Client: Which surface does this antibody Fv cover on its target, the cytochrome b6-f complex iron-sulfur subunit from Erysipelotrichales?

The target sequence is MIKNRILATKELKLNCNQGKVIRYQGRLVAIYKDSQKRYFYFSPYCPHLKCVIEFNEKDQTWNCPCHGSIFDCYGHLVSGPSTKPLKRY

The starting design is VH: EVQLVESGAEVKKPGSSVKVSCKASGYTFSKYILHWVRQAPGQGLEWMGGIVPRLDFAYYAQKFQGRVTITADESTSTAYMELSSLRSEDTAVYYCARFSYQGGQESTVWGQGTTVTVSS VL: QSALTQPASVSGSLGQSVTISCTGTSSDVGNLERVSWYQQHPGKAPNLMIYETNRPSGVSNRFSGSKSGNTASLTISGLQAEDEADYYCSSDLDFGRVVFGGGTKLTVL

Backbone model:
């Protein structure tokens, strides 16, 4: 599937407890690798107003740089203005 | 204190390009979206686009798509707006701005404005 | 044409109240997400007066904001001469975009 093809790309360098927004075939995808080497895939767009999120390694959170929504590393809502979690694929 | 300081006034010919700079200080430049807004003489405010410097990712108003390029340099805390194929109606004051963030915890800051005059 | 509609002008006498409206006119603006109000005096950059319905520190309590559906309102009570200015609403849109209303000139009589 598309997730498996993303993992096969040599441009993806993701250590445990890291998240990254990558461009794959003209689309953005948010990817997190946890301490058990499991991969999680999310929409990179904040549910609030669809700004591209970024991963904060110190806090282990996805942050919206436009309005300040915060999501945990598995995409659950921590604080708004978003009222929804990240869309998980 | 948070400041946005823009480059000086410019006089340009139609068909040329202009690049306005905006140097930020007093906050973490790379973390926040920085916006560009223009105002023609006697007219209202018009949003042009914005950038998140750390992501190197810019958002554009549809009207300016294809003519505007917004970039940022994290090492100098400076954002740039370049407008190409200038016309007389591009005569305006160009502002950079950081709008309120997280319910107003980070206040809105505007640059002083850069006057760009496009004349034959 | 702006996706946010404001009246071109409003007027009021000293000490009275005025309300300036800001109405979303296209599907792009939806329910007016994160509306802000700015005051601008001639030759100066805009000043934030209202962020959603909140008043920033240092802004007079004579200024208040409200929203109902796709219309936001700025109310200025106890009008003073210095309130004579241009007023703009803005709304955040999808994908990091922002739109401004066309502006309203407030005249204090």
């Amino acid at each position: 599937m598309i997730k498996n093809r993303i993992l096969a790309t040599k441009e993806l360098k993701l250590n445990c407890n890291q998240g990254k927004v990558i461009r794959y075939q003209g689309r953005l995808v948010a990817i997190y690798k946890d301490s058990q080497k499991r991969y999680f895939y999310f929409s990179p767009y904040c549910p609030h107003l669809k700004c591209v999120i970024e991963f904060n390694e110190k806090d282990q959170t996805w942050n919206c740089p436009c309005h300040g929504s915060i999501f945990d590393c598995y995409g659950h809502l921590v604080s708004g203005p978003s009222t929804k979690p990240l869309k998980r694929y | 204190e948070v400041q946005l300081v823009e480059s000086g006034a410019e006089v340009k010919k139609p068909g040329s390009s202009v690049k306005v700079s905006c140097k930020a200080s007093g906050y973490t430049f790379s973390k926040y979206i920085l916006h560009w807004v223009r105002q023609a003489p006697g007219q209202g405010l018009e949003w042009m686009g914005g950038i998140v410097p750390r992501l190197d990712f810019a958002y554009y108003a549809q009207k300016f798509q294809g003519r505007v390029t917004i970039t940022a340099d994290e090492s100098t805390s400076t954002a740039y707006m370049e407008l190409s194929s200038l016309r007389s109606e591009d005569t305006a004051v160009y502002y950079c701005a950081r709008f309120s963030y997280q319910g107003g915890q980070e206040s809105t800051v505007w640059g002083q404005g850069t006057t760009v005059t496009v004349s034959s | 044409q702006s996706a946010l509609t404001q009246p071109a002008s409003v007027s009021g006498s000293l000490g009275q109240s005025v309300t300036i409206s800001c109405t979303g006119t296209s599907s792009d603006v939806g329910n007016l997400e994160r509306v802000s109000w700015y005051q601008q005096h001639p030759g100066k950059a805009p000043n934030l007066m209202i962020y959603e319905t909140n008043r920033p520190s240092g802004v007079s309590n004579r200024f208040s904001g409200s929203k109902s559906g796709n219309t936001a309102s700025l109310t200025i009570s106890g009008l003073q001469a210095e309130d004579e200015a241009d007023y703009y609403c803005s709304s955040d849109l999808d994908f990091g975009r922002v739109v401004f209303g066309g502006g309203t000139k407030l005249t204090v009589l």

Consultant: The modelled site centres on two mostly looped target stretches, Tyr45 to Glu54 and Cys64 to Gly68, with Arg23, Leu28 and Pro81 alongside. Numbering runs sequentially along each chain, without an antibody scheme. Every structure and outcome here comes from computation, with no laboratory measurement behind it.

Client: How does heavy-chain Y59W in CDR-H2 fare with light-chain F95Q in CDR-L3?

Consultant: It ranks lower than the start, which remains the incumbent. One aromatic side chain grows and another becomes a polar amide, but neither design is placed reliably on the target, so contacts cannot explain the result.

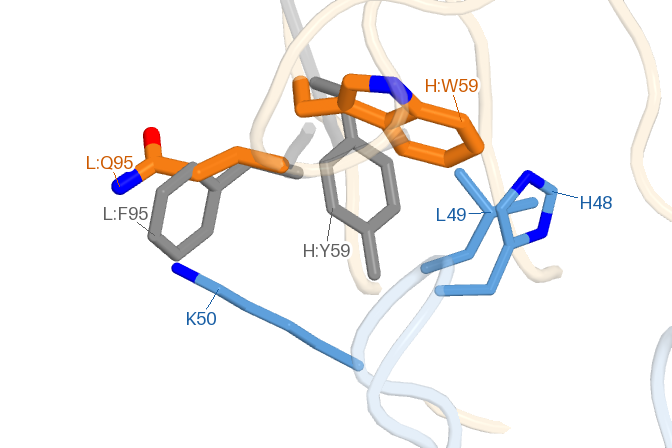
Light-chain F95Q and heavy-chain Y59W with target His48, Leu49 and Lys50, showing old side chains in gray, new ones in orange and target residues in blue. Only one of the repeated predictions is pictured each time, with dashes for its possible hydrogen bonds; a bond that most other predictions lack is treated as absent in the text.

Client: And heavy-chain V52I, in CDR-H2, with light-chain F95E?

Consultant: This candidate comes out behind the start in the prediction. It enlarges a branched side chain and replaces a ring with an acid, and its placement remains uncertain.

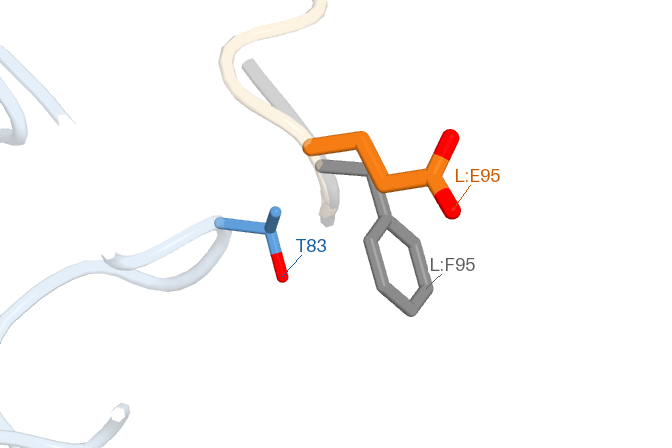
Light-chain F95E with target Thr83.

Client: What about light-chain D94S and G96P, both in CDR-L3?

Consultant: Predicted affinity decreases. Serine removes a charge and proline restricts the backbone, but there is no dependable pose to interpret.

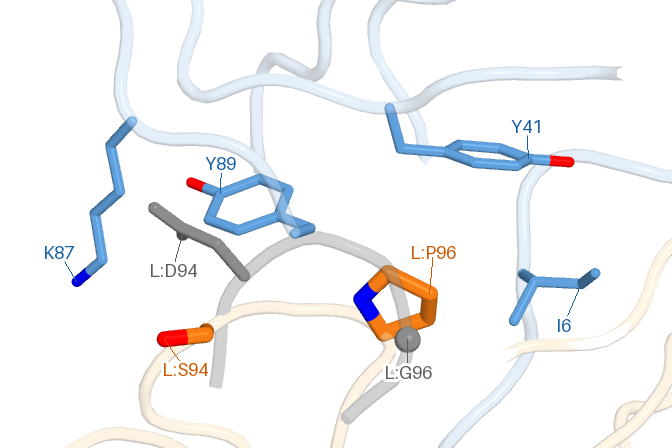
Light-chain G96P and D94S with target Ile6, Tyr41, Lys87 and Tyr89.

Client: And light-chain G96A alone?

Consultant: It ranks lower. Both candidates that replace this glycine fall behind, so the loop may need its flexibility, though no trustworthy contacts confirm that.

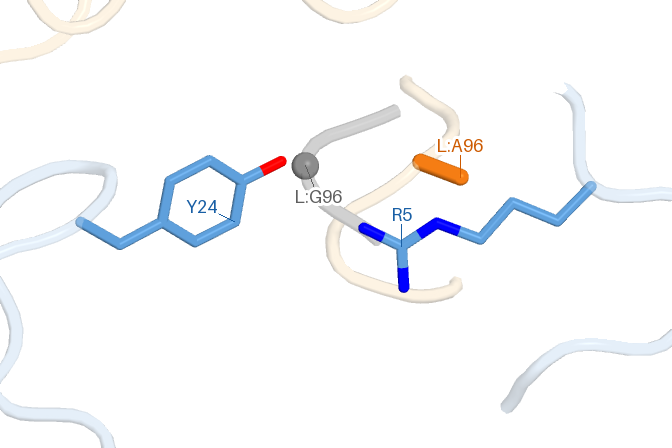
Light-chain G96A with target Arg5 and Tyr24.

Client: How about heavy-chain Y32R, in CDR-H1, with light-chain F95V?

Consultant: Predicted affinity is lower, and the start stays. Two rings give way to a positive charge and a small hydrophobic group. With the pose unresolved and the swaps paired, the cause is unclear.

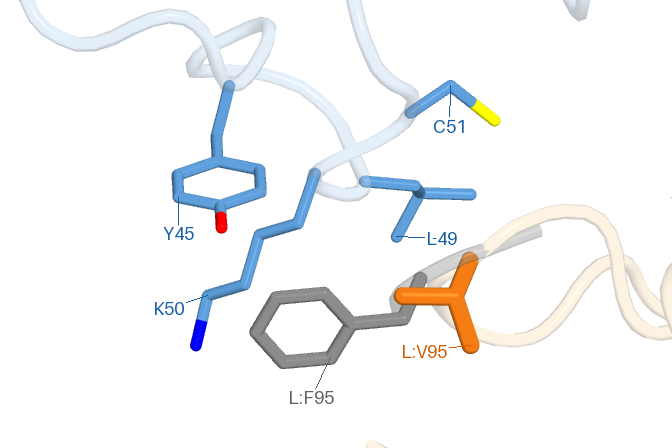
Light-chain F95V with target Tyr45, Leu49, Lys50 and Cys51.

Client: What does light-chain D94E do?

Consultant: It ranks higher and becomes the incumbent. The Fv now has a credible pose, with light-chain Glu94 resting against target Leu49 and Lys50. Glutamate keeps the charge and adds a methylene, which plausibly lets it reach the leucine while remaining compatible with the positive lysine.

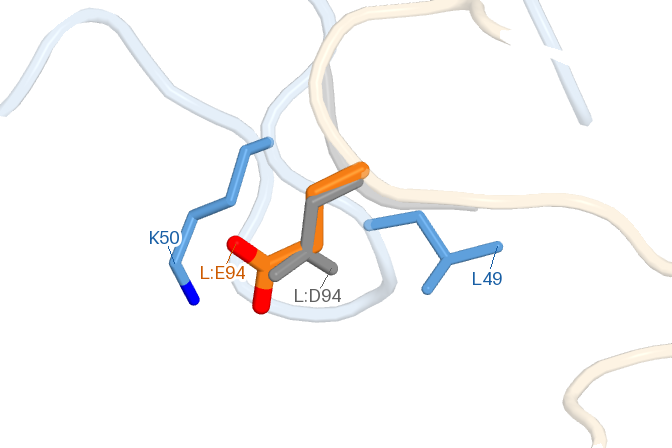
Light-chain D94E with target Leu49 and Lys50.

Client: On that background, what about heavy-chain L55Y in CDR-H2?

Consultant: It ranks far lower. Heavy-chain Leu55 lies against target Glu54, whereas the tyrosine candidate has no reliable placement. The larger, rigid ring may not fit there.

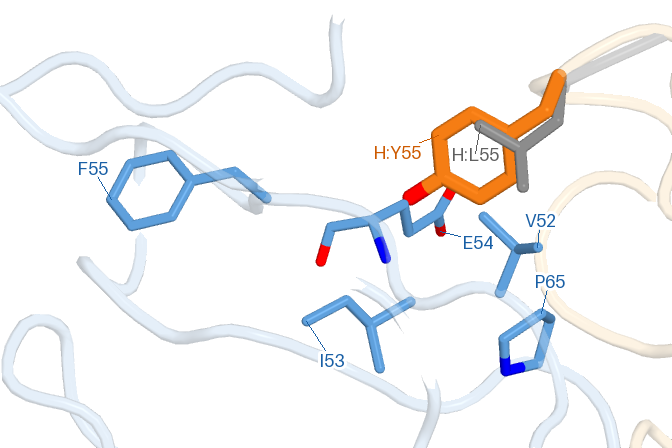
Heavy-chain L55Y with target Val52, Ile53, Glu54, Phe55 and Pro65.

Client: And heavy-chain Y101L, in CDR-H3?

Consultant: It ranks about level, so the incumbent keeps tyrosine. The ring contacts target His67 and Gly68, while leucine retains only His67. Heavy-chain Gln102 gains packing against target Pro81 but loses its backbone hydrogen bond to His67, and heavy-chain Ile33 loses its own to target Pro65. The new packing may offset those losses.

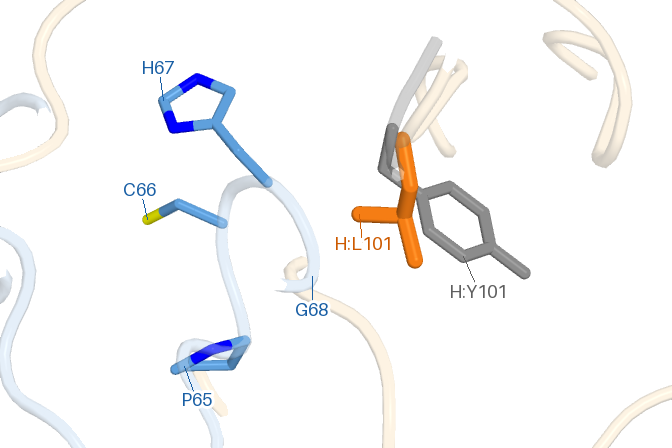
Heavy-chain Y101L with target Pro65, Cys66, His67 and Gly68.

Client: What happens with heavy-chain K31Y in CDR-H1 and light-chain R34Y in CDR-L1?

Consultant: Predicted affinity decreases sharply. In the incumbent, heavy-chain Lys31 only grazes the target, while light-chain Arg34 lies against target His48, His67 and Pro81. With both tyrosines, the pose becomes uncertain. Losing the arginine seems the likelier cause, but the pair does not isolate it.

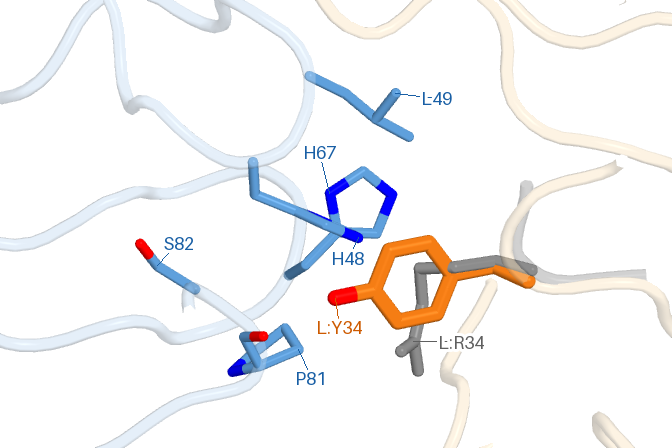
Light-chain R34Y with target His48, Leu49, His67, Pro81 and Ser82.

Client: And heavy-chain L55V with light-chain E94D?

Consultant: The pair ranks lower. Both side chains shorten, and the pose that sets them against target Glu54, Leu49 and Lys50 is no longer dependable. That fits the earlier preference for glutamate, although valine may contribute.

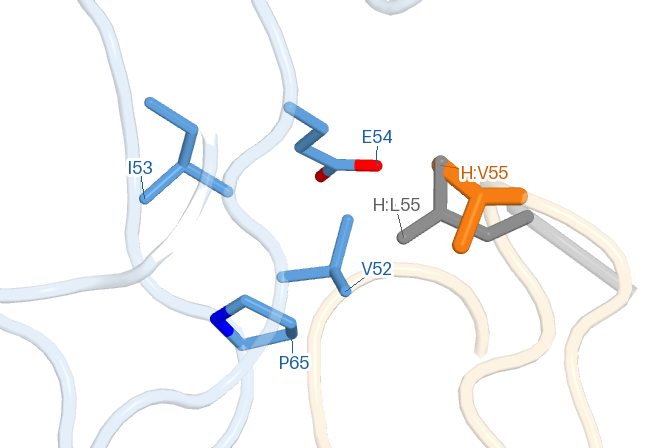
Heavy-chain L55V with target Val52, Ile53, Glu54 and Pro65.

Client: How does heavy-chain Y32V do with light-chain F95Y?

Consultant: It comes out ahead in the prediction, and both swaps carry forward. Heavy-chain Val32 brushes target Pro65, just as tyrosine does. Light-chain Tyr95 keeps phenylalanine's packing against target Tyr45 and Lys50 and its backbone hydrogen bond with Leu49.

Elsewhere, heavy-chain Phe57 gains target Leu28 and heavy-chain Tyr101 gains target Pro65, while light-chain Arg34 loses target Pro81. The benefit may come from this resettling, and neither swap can take sole credit.

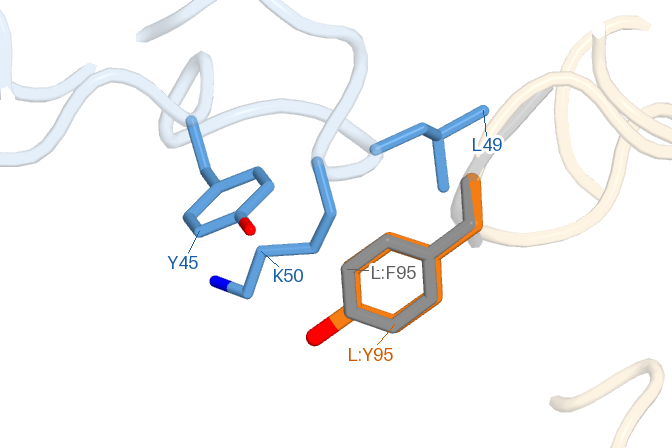
Light-chain F95Y with target Tyr45, Leu49 and Lys50.

Client: What about heavy-chain I33R in CDR-H1 and G103I in CDR-H3?

Consultant: Predicted affinity is much lower. Heavy-chain Ile33 packs against target Cys66 and shares a backbone hydrogen bond with Pro65, while arginine merely skims target Cys51 and Cys66. Heavy-chain Gly103 grazes target Hisine-loop residue His67, and isoleucine there holds no steady contact. Heavy-chain Tyr101 also loses target Pro65 and Gly68, and light-chain Arg34 loses target His48. Added charge or bulk may unseat the neighbouring loops.

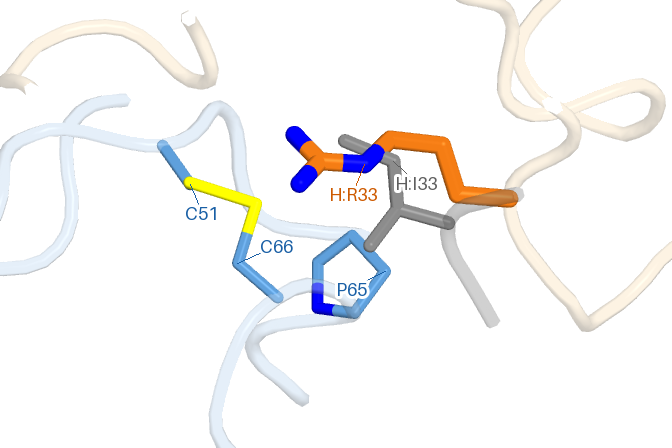
Heavy-chain I33R with target Cys51, Pro65 and Cys66.

Client: And heavy-chain K31L with V32I?

Consultant: Predicted affinity increases, making this the incumbent. Both positions touch the target only lightly before and after, 31 mainly at target Glu54 and Pro65, and 32 at Pro65. Light-chain Arg34 trades target His67 for Pro81, and heavy-chain Arg54 loses its packing against target Glu54. These contacts do not explain the gain, though the more hydrophobic pair might help shape CDR-H1.

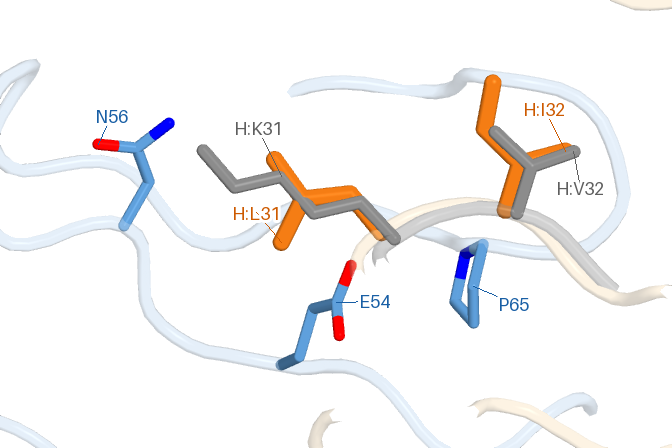
Heavy-chain K31L and V32I with target Glu54, Asn56 and Pro65.

Client: How about heavy-chain L55I with light-chain E94L?

Consultant: It ranks lower. Heavy-chain Leu55 sits against target Val52 and Glu54, which isoleucine hardly reaches. Light-chain Leu94 still meets target Leu49 and Lys50, but without a negative charge. The altered branching, the missing charge or both could be responsible.

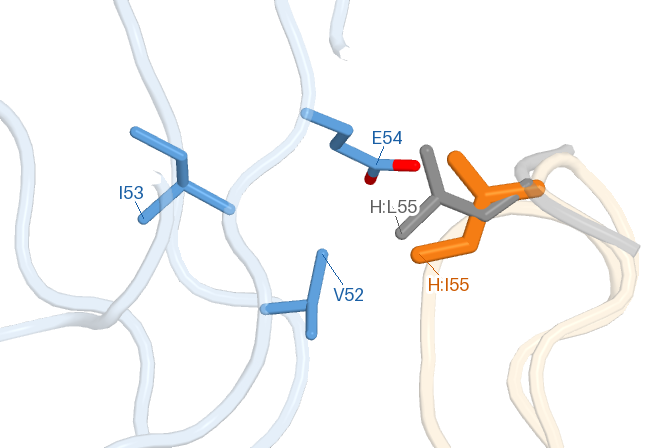
Heavy-chain L55I with target Val52, Ile53 and Glu54.

Client: What of heavy-chain S30N, in CDR-H1, with Y101G?

Consultant: This candidate comes out behind in the prediction. Heavy-chain position 30 brushes target Glu54 either way. Heavy-chain Tyr101 hydrogen-bonds to the target Cys64 backbone and covers Pro65 through Gly68, whereas glycine makes no lasting contact. Light-chain Arg34 regains target His67, but that probably cannot replace the ring's broad packing.

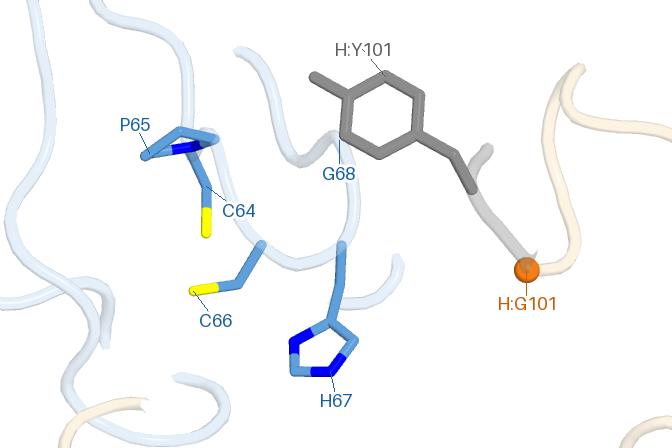
Heavy-chain Y101G with target Cys64 through Gly68.

Client: And heavy-chain E106L, in CDR-H3?

Consultant: It ranks far lower. Neither residue contacts the target steadily, yet heavy-chain Tyr101 loses its hydrogen bond to target Cys64 and its packing against Pro65 and Gly68. The glutamate may therefore support the loop shape that presents the tyrosine.

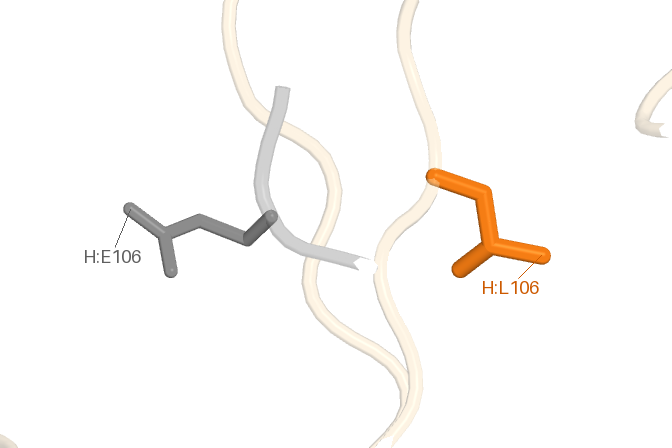
Heavy-chain E106L, with no target residue near enough to draw.

Client: What about light-chain R34Y with Y95F?

Consultant: Predicted affinity is lower, and the pose changes. Light-chain position 34 moves from target His48 and Pro81 to Pro47 and Lys84. Light-chain position 95 leaves target Tyr45, Leu49 and Lys50 for Ile2, Arg27, Val29 and Tyr89, with a backbone hydrogen bond to the last. Phenylalanine suits the usual site in an earlier incumbent, so suspicion falls on R34Y.

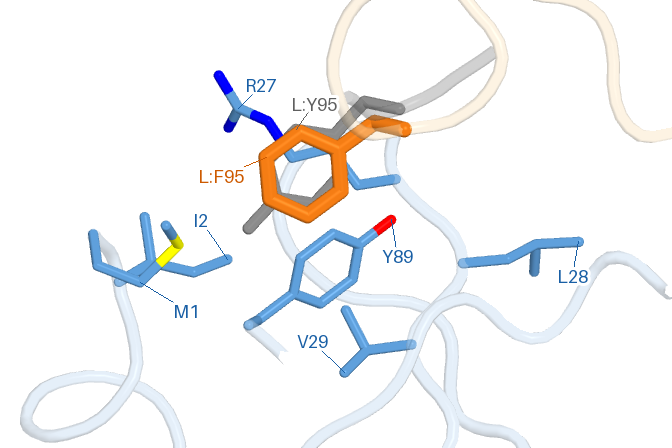
Light-chain Y95F with target Ile2, Arg27, Val29 and Tyr89.

Client: Which design ranks highest overall?

Consultant: The one carrying heavy-chain K31L and Y32I with light-chain D94E and F95Y. It ranks far above the start, with a moderately confident predicted interface.

Its sequence is VH: EVQLVESGAEVKKPGSSVKVSCKASGYTFSLIILHWVRQAPGQGLEWMGGIVPRLDFAYYAQKFQGRVTITADESTSTAYMELSSLRSEDTAVYYCARFSYQGGQESTVWGQGTTVTVSS VL: QSALTQPASVSGSLGQSVTISCTGTSSDVGNLERVSWYQQHPGKAPNLMIYETNRPSGVSNRFSGSKSGNTASLTISGLQAEDEADYYCSSDLEYGRVVFGGGTKLTVL

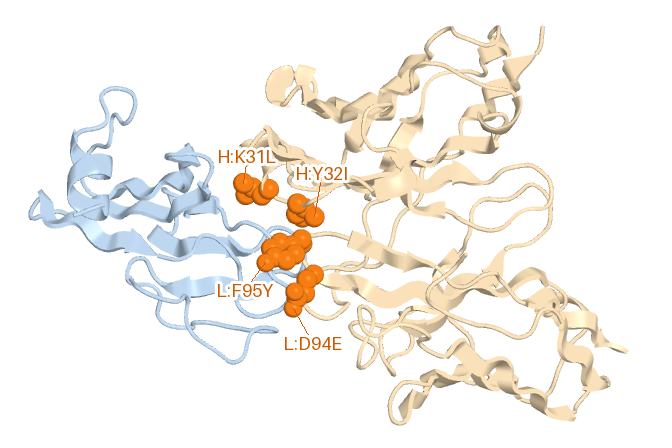
The whole final complex, with the target pale blue, the binder pale orange and side chains that differ from the start as orange spheres.

Client: So what does this target want from a binder?

Consultant: On the light chain, the predictions favor glutamate at 94 and an aromatic ring at 95 against target Tyr45, Leu49 and Lys50. Light-chain Glu33 adds packing against target Leu49, light-chain Arg34 spans target His48 and Pro81, and light-chain Asp92 hydrogen-bonds to target His67.

On the heavy chain, they favor hydrophobic Ile33 and Val52 against target Pro65, and a substantial side chain at 101, where leucine ties with tyrosine in an earlier background. Heavy-chain Leu55 and Phe57 cover target Val52, while heavy-chain Tyr59 and Gln102 hydrogen-bond to the target backbone. Aliphatic residues at heavy-chain 31 and 32 accompany gains, and Glu106 appears to matter indirectly.

The predictions argue against aspartate at light-chain 94, alanine at light-chain 96, tyrosine at heavy-chain 55 and leucine at heavy-chain 106. Paired swaps also caution, less firmly, against tyrosine at light-chain 34, arginine at heavy-chain 33 and glycine at heavy-chain 101.